The target is NapD, a chaperone from Alphaproteobacteria. Its binding site combines a stretch of helix with neighbouring strands, and the binder is a nanobody of 125 residues.

Target sequence: MARELHISSLVVHARPEAADAIRPAMARLPGIEIHGEANGKFVLTLETESEQTIVDHLNTISLLDGVLAATLVFHHVEELTEAE

Starting nanobody: DVQLVESGGGLVQAGGSLRLSCAASGFTVSSYWMYWGRQAPGKGREWVSGILKSGLSIAYASSVKGRFTISRDNAKNTLYLQMNNLKPEDTALYYCAKPRSRGGVNLLDDDNFYWGQGTQVTVSS

Modelled complex:
């Protein structure tokens, strides 16, 4: 069975005054982890087995009030053969 | 050899539409995440949109969201960018890009990609 694990890195640029509202909204998205925040930018990773989740999360983040840009900057794919 | 040939650019009035094409050879477009980028005179290159292997798309530039649509025709091995409601700010040289590998894509590193020569889009007011 050729399941795929997608590991993506995202950079989110937001207005600083919106950061406190945006941070929890992003953190609750399945597969998202926030790894850093500096100079109005957030660095996130997204783990998912689905390309659809990547698209849905980018769209959701892009529409949050105060988000100026959400950019996928790195994408890695591993094939998974192990049942969980 | 990997080749990417863009076409369909030109002069268009603001509010108009253009459809850009990227004819690919040397690889199968549906096997890769594929991208459009652009570069306006005197500015750095920016990513516009990407298309995933599944055919789903990502918009990168917020200023084009809802106006530009990336797509592909797998039978023709060709990538497209439909540009609607064009604005003078969209004036740029437009490039398609193919990552060098399927398994790792770093969009911050131009050396991670094969690039086309570009097609010029000029939007007059």
């Amino acid at each position: 069975m050729a399941r795929e694990l997608h590991i993506s890195s995202l950079v989110v640029h937001a207005r600083p005054e919106a950061a406190d509202a945006i941070r929890p909204a992003m953190a609750r998205l399945p597969g998202i982890e926030i790894h850093g925040e500096a100079n109005g930018k957030f660095v996130l990773t997204l783990e998912t087995e689905s390309e659809q989740t990547i698209v849905d999360h980018l769209n959701t983040i892009s529409l949050l009030d105060g988000v100026l840009a959400a950019t996928l900057v790195f994408h890695h794919v591993e094939e998974l053969t192990e049942a969980e | 050899d990997v080749q990417l040939v863009e076409s369909g650019g030109g002069l268009v009035q603001a509010g108009g539409s253009l459809r850009l094409s990227c004819a690919a050879s040397g690889f199968t477009v549906s096997s890769y995440w594929m991208y459009w980028g652009r570069q306006a005179p005197g500015k750095g290159r920016e990513w516009v949109s990407g298309i995933l292997k599944s055919g789903l798309s990502i918009a990168y530039a917020s200023s084009v969201k809802g106006r530009f649509t990336i797509s592909r025709d797998n039978a023709k091995n060709t990538l497209y960018l439909q540009m609607n409601n064009l604005k003078p700010e969209d004036t740029a040289l437009y490039y398609c890009a193919k990552p060098r590998s399927r398994g790792g894509v770093n969009l911050l590193d131009d050396d991670n990609f094969y690039w086309g020569q570009g097609t010029q889009v000029t939007v007059s007011s």

Residues are numbered sequentially along each chain, not by an antibody scheme. All structures and binding effects here are model predictions, so experiments might show something different.

The helical part of the target's site offers Glu51, Gln52, Ile54, Val55 and Leu58, while the strands supply Glu4, His6 and the run from Thr71 to Val77. In the starting complex, the binder's CDR2 loop lies against the helix, and its CDR3 loop pairs backbone to backbone with target Val73, His75 and Val77. Binder Trp33, in CDR1, touches both helix and strand. Each design below is made from the template, meaning the best design so far, and compared with it. Substitutions are always in the binder.

What happens when I58L in CDR2 and G103T in CDR3 are made together?

Result: The design is predicted to bind better and becomes the template, carrying both substitutions forward. Binder Ile58 rests against target Leu58, whereas the new leucine only grazes that residue and target Val55. Thr103 keeps the glycine's backbone hydrogen bonds to target His76 and Val77. These contacts do not explain the gain, and neither substitution can be credited alone.

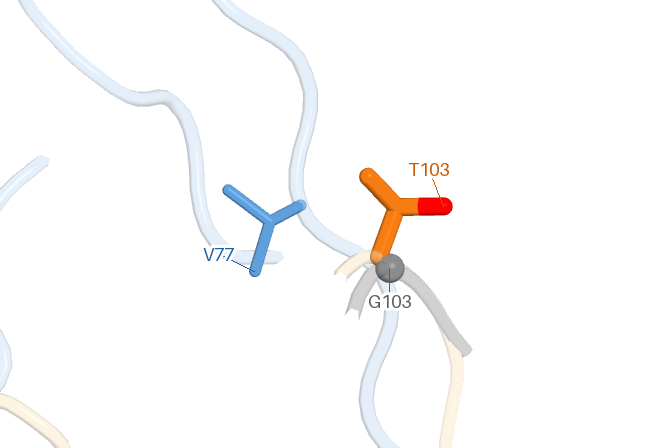
G103T beside target Val77, with the old side chain in gray, the new one in orange and the target's residues in blue. Only one of the repeated predictions is pictured each time, with dashes for its possible hydrogen bonds; some don't hold up in repeat predictions, and the text doesn't count them.

Does removing a negative charge from CDR3 with D111G matter?

Result: Predicted binding is about the same, and the template stays. Neither aspartate nor glycine makes a lasting contact with the target here, which probably explains the indifference.

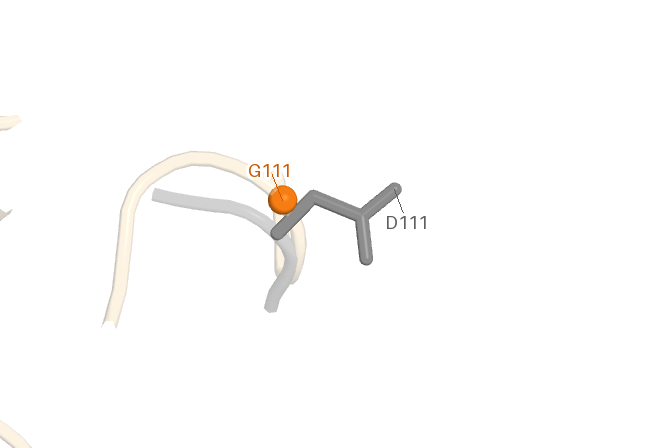
D111G, with no target residue near enough to be drawn.

How does W33Y, a smaller aromatic side chain in CDR1, fare?

Result: It is predicted to diminish binding. Trp33 hydrogen-bonds to target Glu51 and lies against Ile54, Leu72 and His75. Tyrosine keeps the Glu51 bond and the His75 contact and reaches Val77, but gives up Ile54 and Leu72. Binder Lys53 also loses its backbone hydrogen bond to Glu51. The broader tryptophan ring seems better able to cover the nonpolar surface between helix and strand, and it is retained.

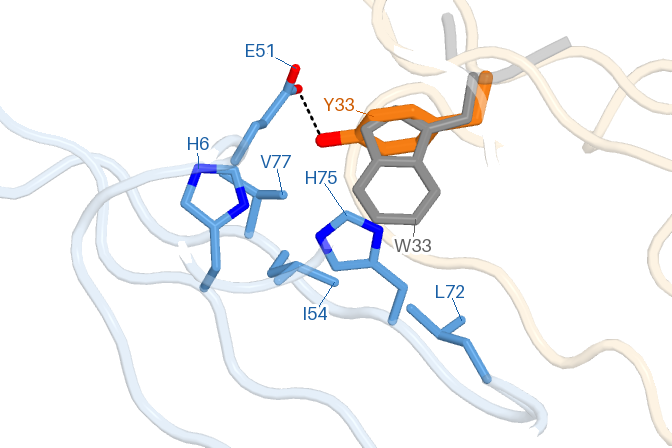
W33Y among target His6, Glu51, Ile54, Leu72, His75 and Val77.

What does L58S, which puts a small polar side chain in CDR2, do?

Result: This design is predicted to bind far worse. The binder's Leu58 only brushes target Val55 and Leu58, yet with serine the nanobody cannot be placed reliably on the target. Such light contact hardly accounts for so large a loss. The leucine may shelter a nonpolar patch or support the shape of its own loop.

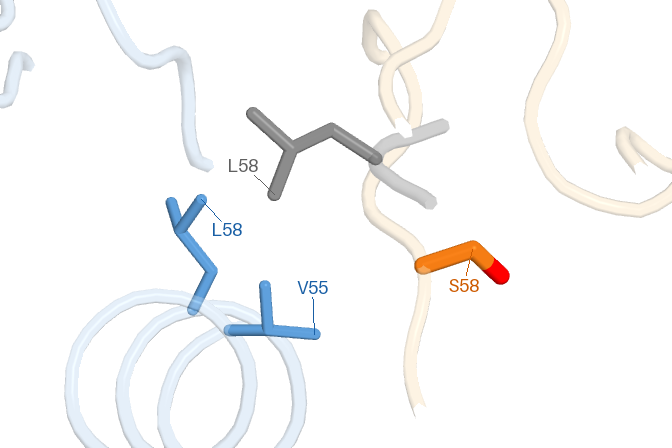
L58S near target Val55 and Leu58.

What follows from W33H, which exchanges one nitrogen-containing aromatic side chain for another?

Result: Binding is predicted to diminish. Histidine hydrogen-bonds to target His75, but lacks the tryptophan's packing and its bond to target Glu51. CDR2 contacts shift too: Lys53 trades its backbone bond to Glu51 for a salt bridge, Leu52 loses its packing there, and Ser54 loses a hydrogen bond to it. Binder Leu56 and Leu58 settle against target Leu58, apparently without making up for the smaller ring.

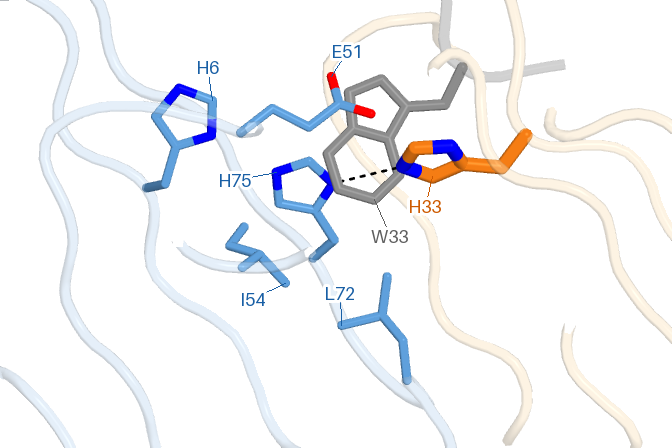
W33H with target His6, Glu51, Ile54, Leu72 and His75.

How does the interface respond to an acidic side chain in CDR2, as in L56D?

Result: The nanobody is predicted to bind worse. Leu56 lies across target Glu51, Gln52 and Val55, while aspartate keeps only Val55. New packing of binder Trp33 against Glu51 and binder Leu52 against Val55 does not compensate. A negative charge probably sits poorly beside a glutamate and a nonpolar valine.

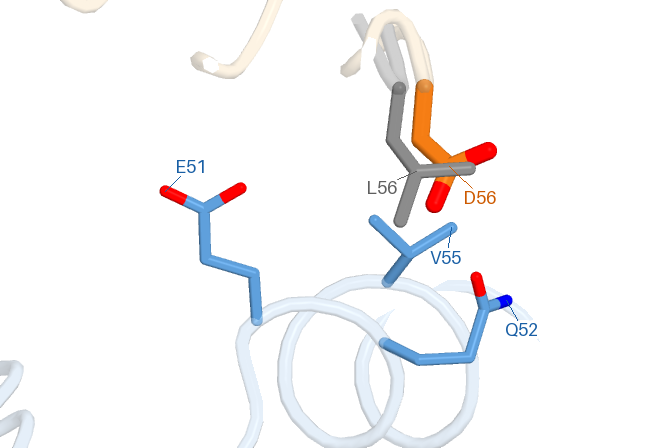
L56D next to target Glu51, Gln52 and Val55.

What is the effect of shortening a CDR2 side chain with L52A?

Result: It is predicted to diminish binding sharply. Leu52 rests against target Glu51, and the alanine design has no dependable bound arrangement. A methyl group may leave a gap beside this glutamate, on which several binder residues converge.

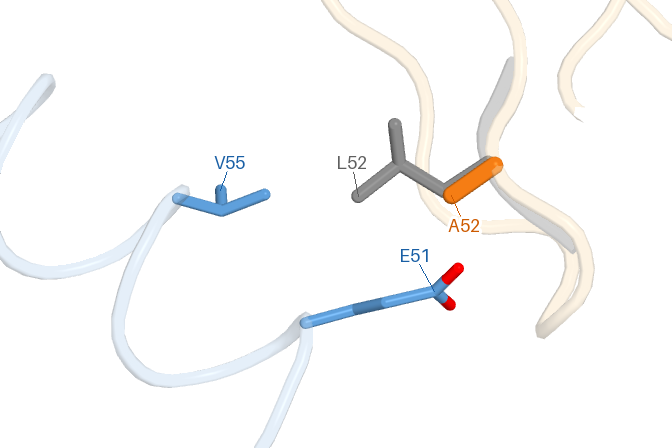
L52A beside target Glu51 and Val55.

How does L58Q, a polar replacement of similar size, compare with the template?

Result: It is predicted to bind far worse. The leucine's faint contacts with target Val55 and Leu58 give way to a complex too uncertain to interpret. Since glutamine and serine both do badly, the binder's position 58 seems to need nonpolar character and not merely bulk.

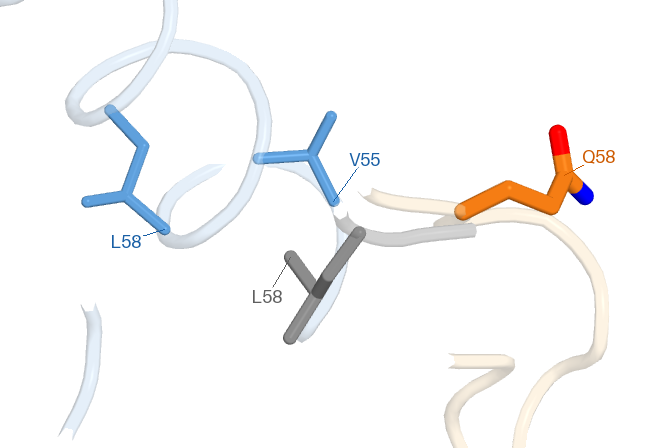
L58Q laid onto the template's pose, with target Val55 and Leu58.

What happens when L52Y places an aromatic ring in CDR2?

Result: This design is predicted to bind much worse. Tyrosine keeps the leucine's contact with target Glu51 and adds Ile54 and Val55, while binder Leu58 closes against target Leu58. Binder Lys53, however, loses its backbone hydrogen bond to Glu51. The ring may disturb the loop's fit, though the contacts explain the size of the loss poorly. Taken with the alanine design, this suggests a space suited to something the size of leucine.

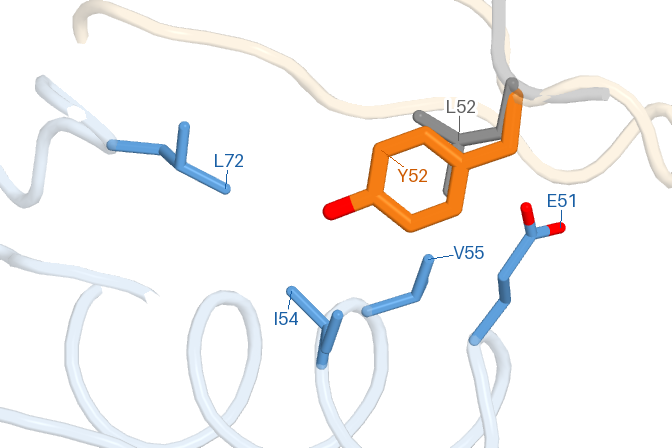
L52Y among target Glu51, Ile54, Val55 and Leu72.

What comes of exchanging a hydroxyl for an amide in CDR2 with S54N?

Result: Binding is predicted to stay about level, so the template keeps serine. Ser54 hydrogen-bonds to target Glu51 through both backbone and side chain. Asparagine preserves the backbone bond and replaces the other with packing, and binder Trp33 and Lys53 also gain packing against Glu51, as Leu52 does against target Val55. The gains and the loss may roughly cancel.

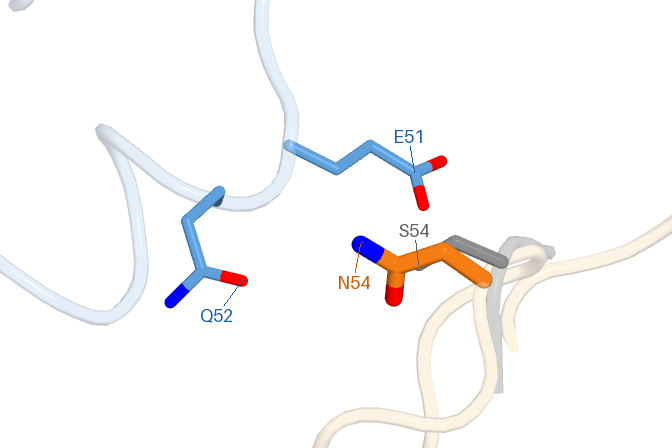
S54N next to target Glu51 and Gln52.

How does a proline in CDR3, introduced by N106P, affect the design?

Result: It is predicted to diminish binding greatly. Asn106 lies against target Phe74, and with proline no trustworthy pose emerges. The flanking binder residues, Val105 and Leu107, pair with the backbone of the target's strand. Proline restricts backbone angles and has no amide hydrogen, so it plausibly disrupts the shape that this pairing requires.

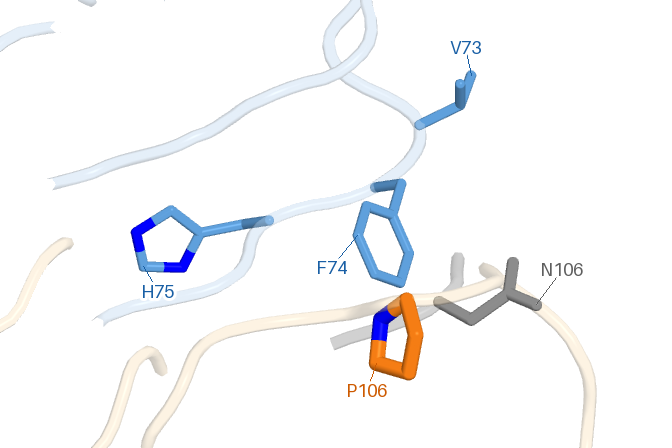
N106P laid onto the template's pose, with target Val73, Phe74 and His75.

What does L56V, a shorter nonpolar side chain in CDR2, change?

Result: Predicted binding is essentially unchanged, and Leu56 stays. Valine still touches target Glu51 and Val55 but not Gln52, and binder Trp33 gains contact with target His76. Aspartate also loses Gln52, so its poorer showing more likely reflects its charge or its lost contact with Glu51.

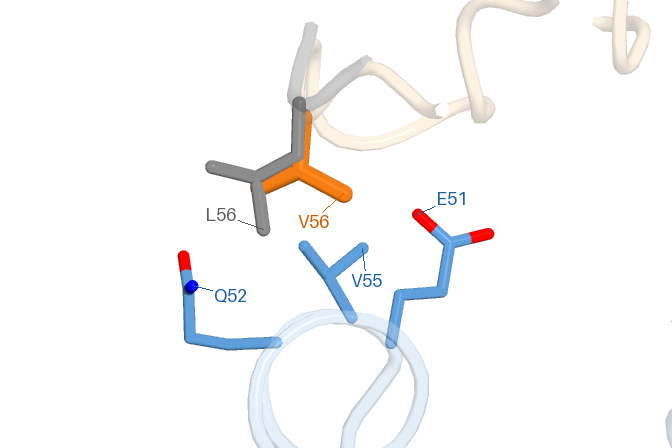
L56V beside target Glu51, Gln52 and Val55.

How does the design fare with S54F, a phenylalanine in CDR2?

Result: It is predicted to bind far worse. Serine hydrogen-bonds to target Glu51, whereas the phenylalanine design finds no convincing position on the target. Asparagine is tolerated without the side-chain bond, so the likelier trouble is a large nonpolar ring crowding the charged glutamate.

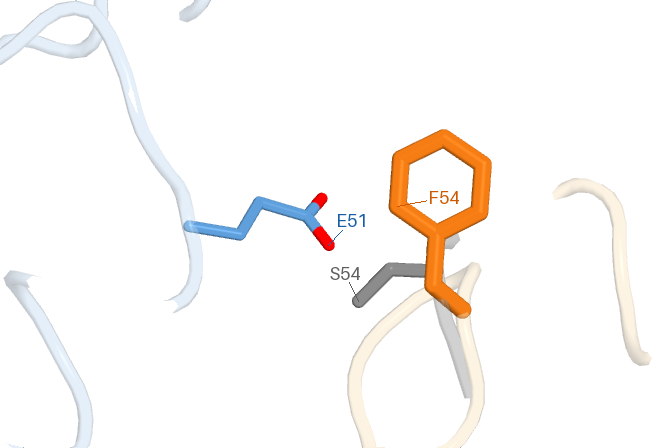
S54F with target Glu51.

What happens when T103D adds a negative charge to CDR3?

Result: The substitution is predicted to boost binding, and this design becomes the template. Aspartate keeps the threonine's backbone hydrogen bonds to target His76 and Val77 and adds packing against Val77. That closer fit may help, although the contacts show no specific role for the charge.

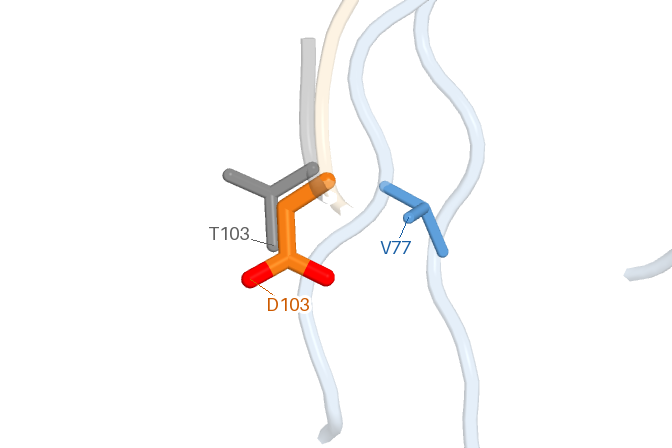
T103D beside target Val77.

What does V105H, a histidine in the strand-pairing part of CDR3, do?

Result: The design is predicted to bind far better and takes over as the template. Like valine, histidine pairs with the backbone of target His75 and rests against that residue. Elsewhere, binder Trp33 regains contact with target Ile54 and binder Lys53 regains its salt bridge with target Glu4, while Asp103 loses its packing against target Val77. The flat ring may fit His75 better and settle the wider interface, but the local contacts alone do not explain so large a gain.

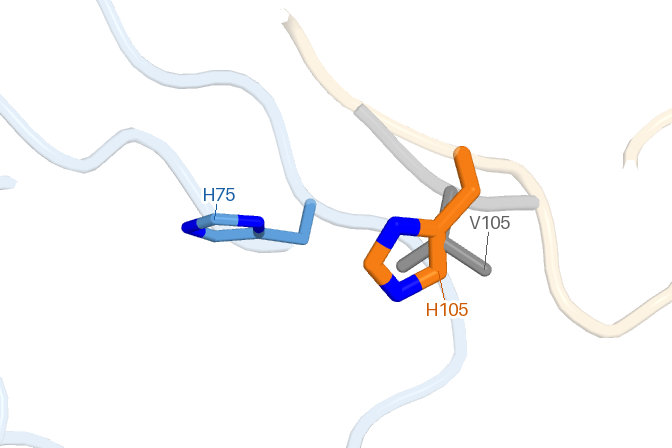
V105H next to target His75.

What is the combined effect of K53N in CDR2 and H105T in CDR3?

Result: Together they are predicted to diminish binding, and neither is kept. Asn53 retains the backbone bond to target Glu51 but cannot form the salt bridge with Glu4. Thr105 keeps the backbone pairing with target His75 but loses the packing. CDR3 contacts also rearrange: binder Arg102 takes up Glu4 and Val77, Asp103 loses its bonds to target His76 and Val77, and Asn106 leaves target Phe74. The loss cannot be assigned to either substitution alone.

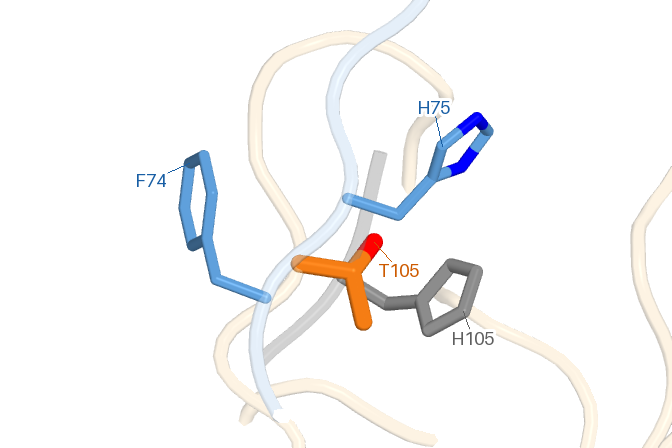
H105T with target Phe74 and His75.

How does H105S, made on its own, compare with the template?

Result: With serine, the nanobody is predicted to bind much worse, so histidine stays. The backbone bond to target His75 survives, but the packing against it disappears, as does the salt bridge from binder Lys53 to target Glu4. Every residue tried at position 105 makes that backbone bond, which suggests that the side chain's fit is what separates them.

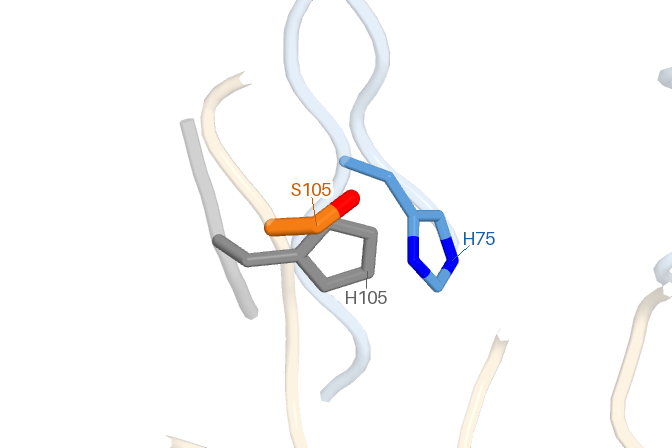
H105S beside target His75.

The best design overall carries I58L, G103D (by way of threonine) and V105H. It is predicted to bind far better than the starting nanobody, and its interface is modelled with confidence.

Final sequence: DVQLVESGGGLVQAGGSLRLSCAASGFTVSSYWMYWGRQAPGKGREWVSGILKSGLSLAYASSVKGRFTISRDNAKNTLYLQMNNLKPEDTALYYCAKPRSRDGHNLLDDDNFYWGQGTQVTVSS

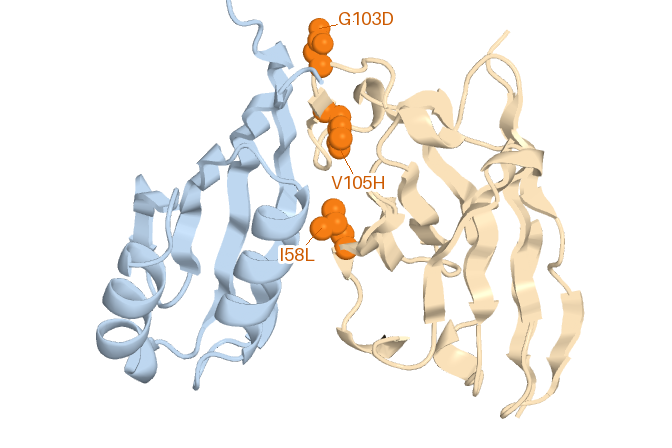
The whole final complex, with the target in pale blue, the binder in pale orange and the side chains that differ from the start as orange spheres.

At the target's helix, the predictions favor a binder that fits closely around Glu51 and covers the nonpolar surface beside it. That means tryptophan at binder position 33 to span helix and strand, leucines at 52 and 58, a nonpolar leucine or valine at 56, and a small polar serine or asparagine at 54. Binder Lys53 offers a salt bridge to target Glu4, although its contribution is not tested alone.

Along the target's strand, they favor a CDR3 whose positions 103, 105 and 107 pair with the backbones of target Val77, His75 and Val73. Aspartate at 103 and especially histidine at 105 are the best side chains tried. Binder Asn106, Leu107, Leu108 and framework Tyr60 add packing, though the last three are never varied.

The predictions argue against smaller rings at binder position 33, much smaller or larger side chains at 52, a bulky aromatic at 54, a negative charge at 56, polar residues at 58, serine at 105 and proline at 106.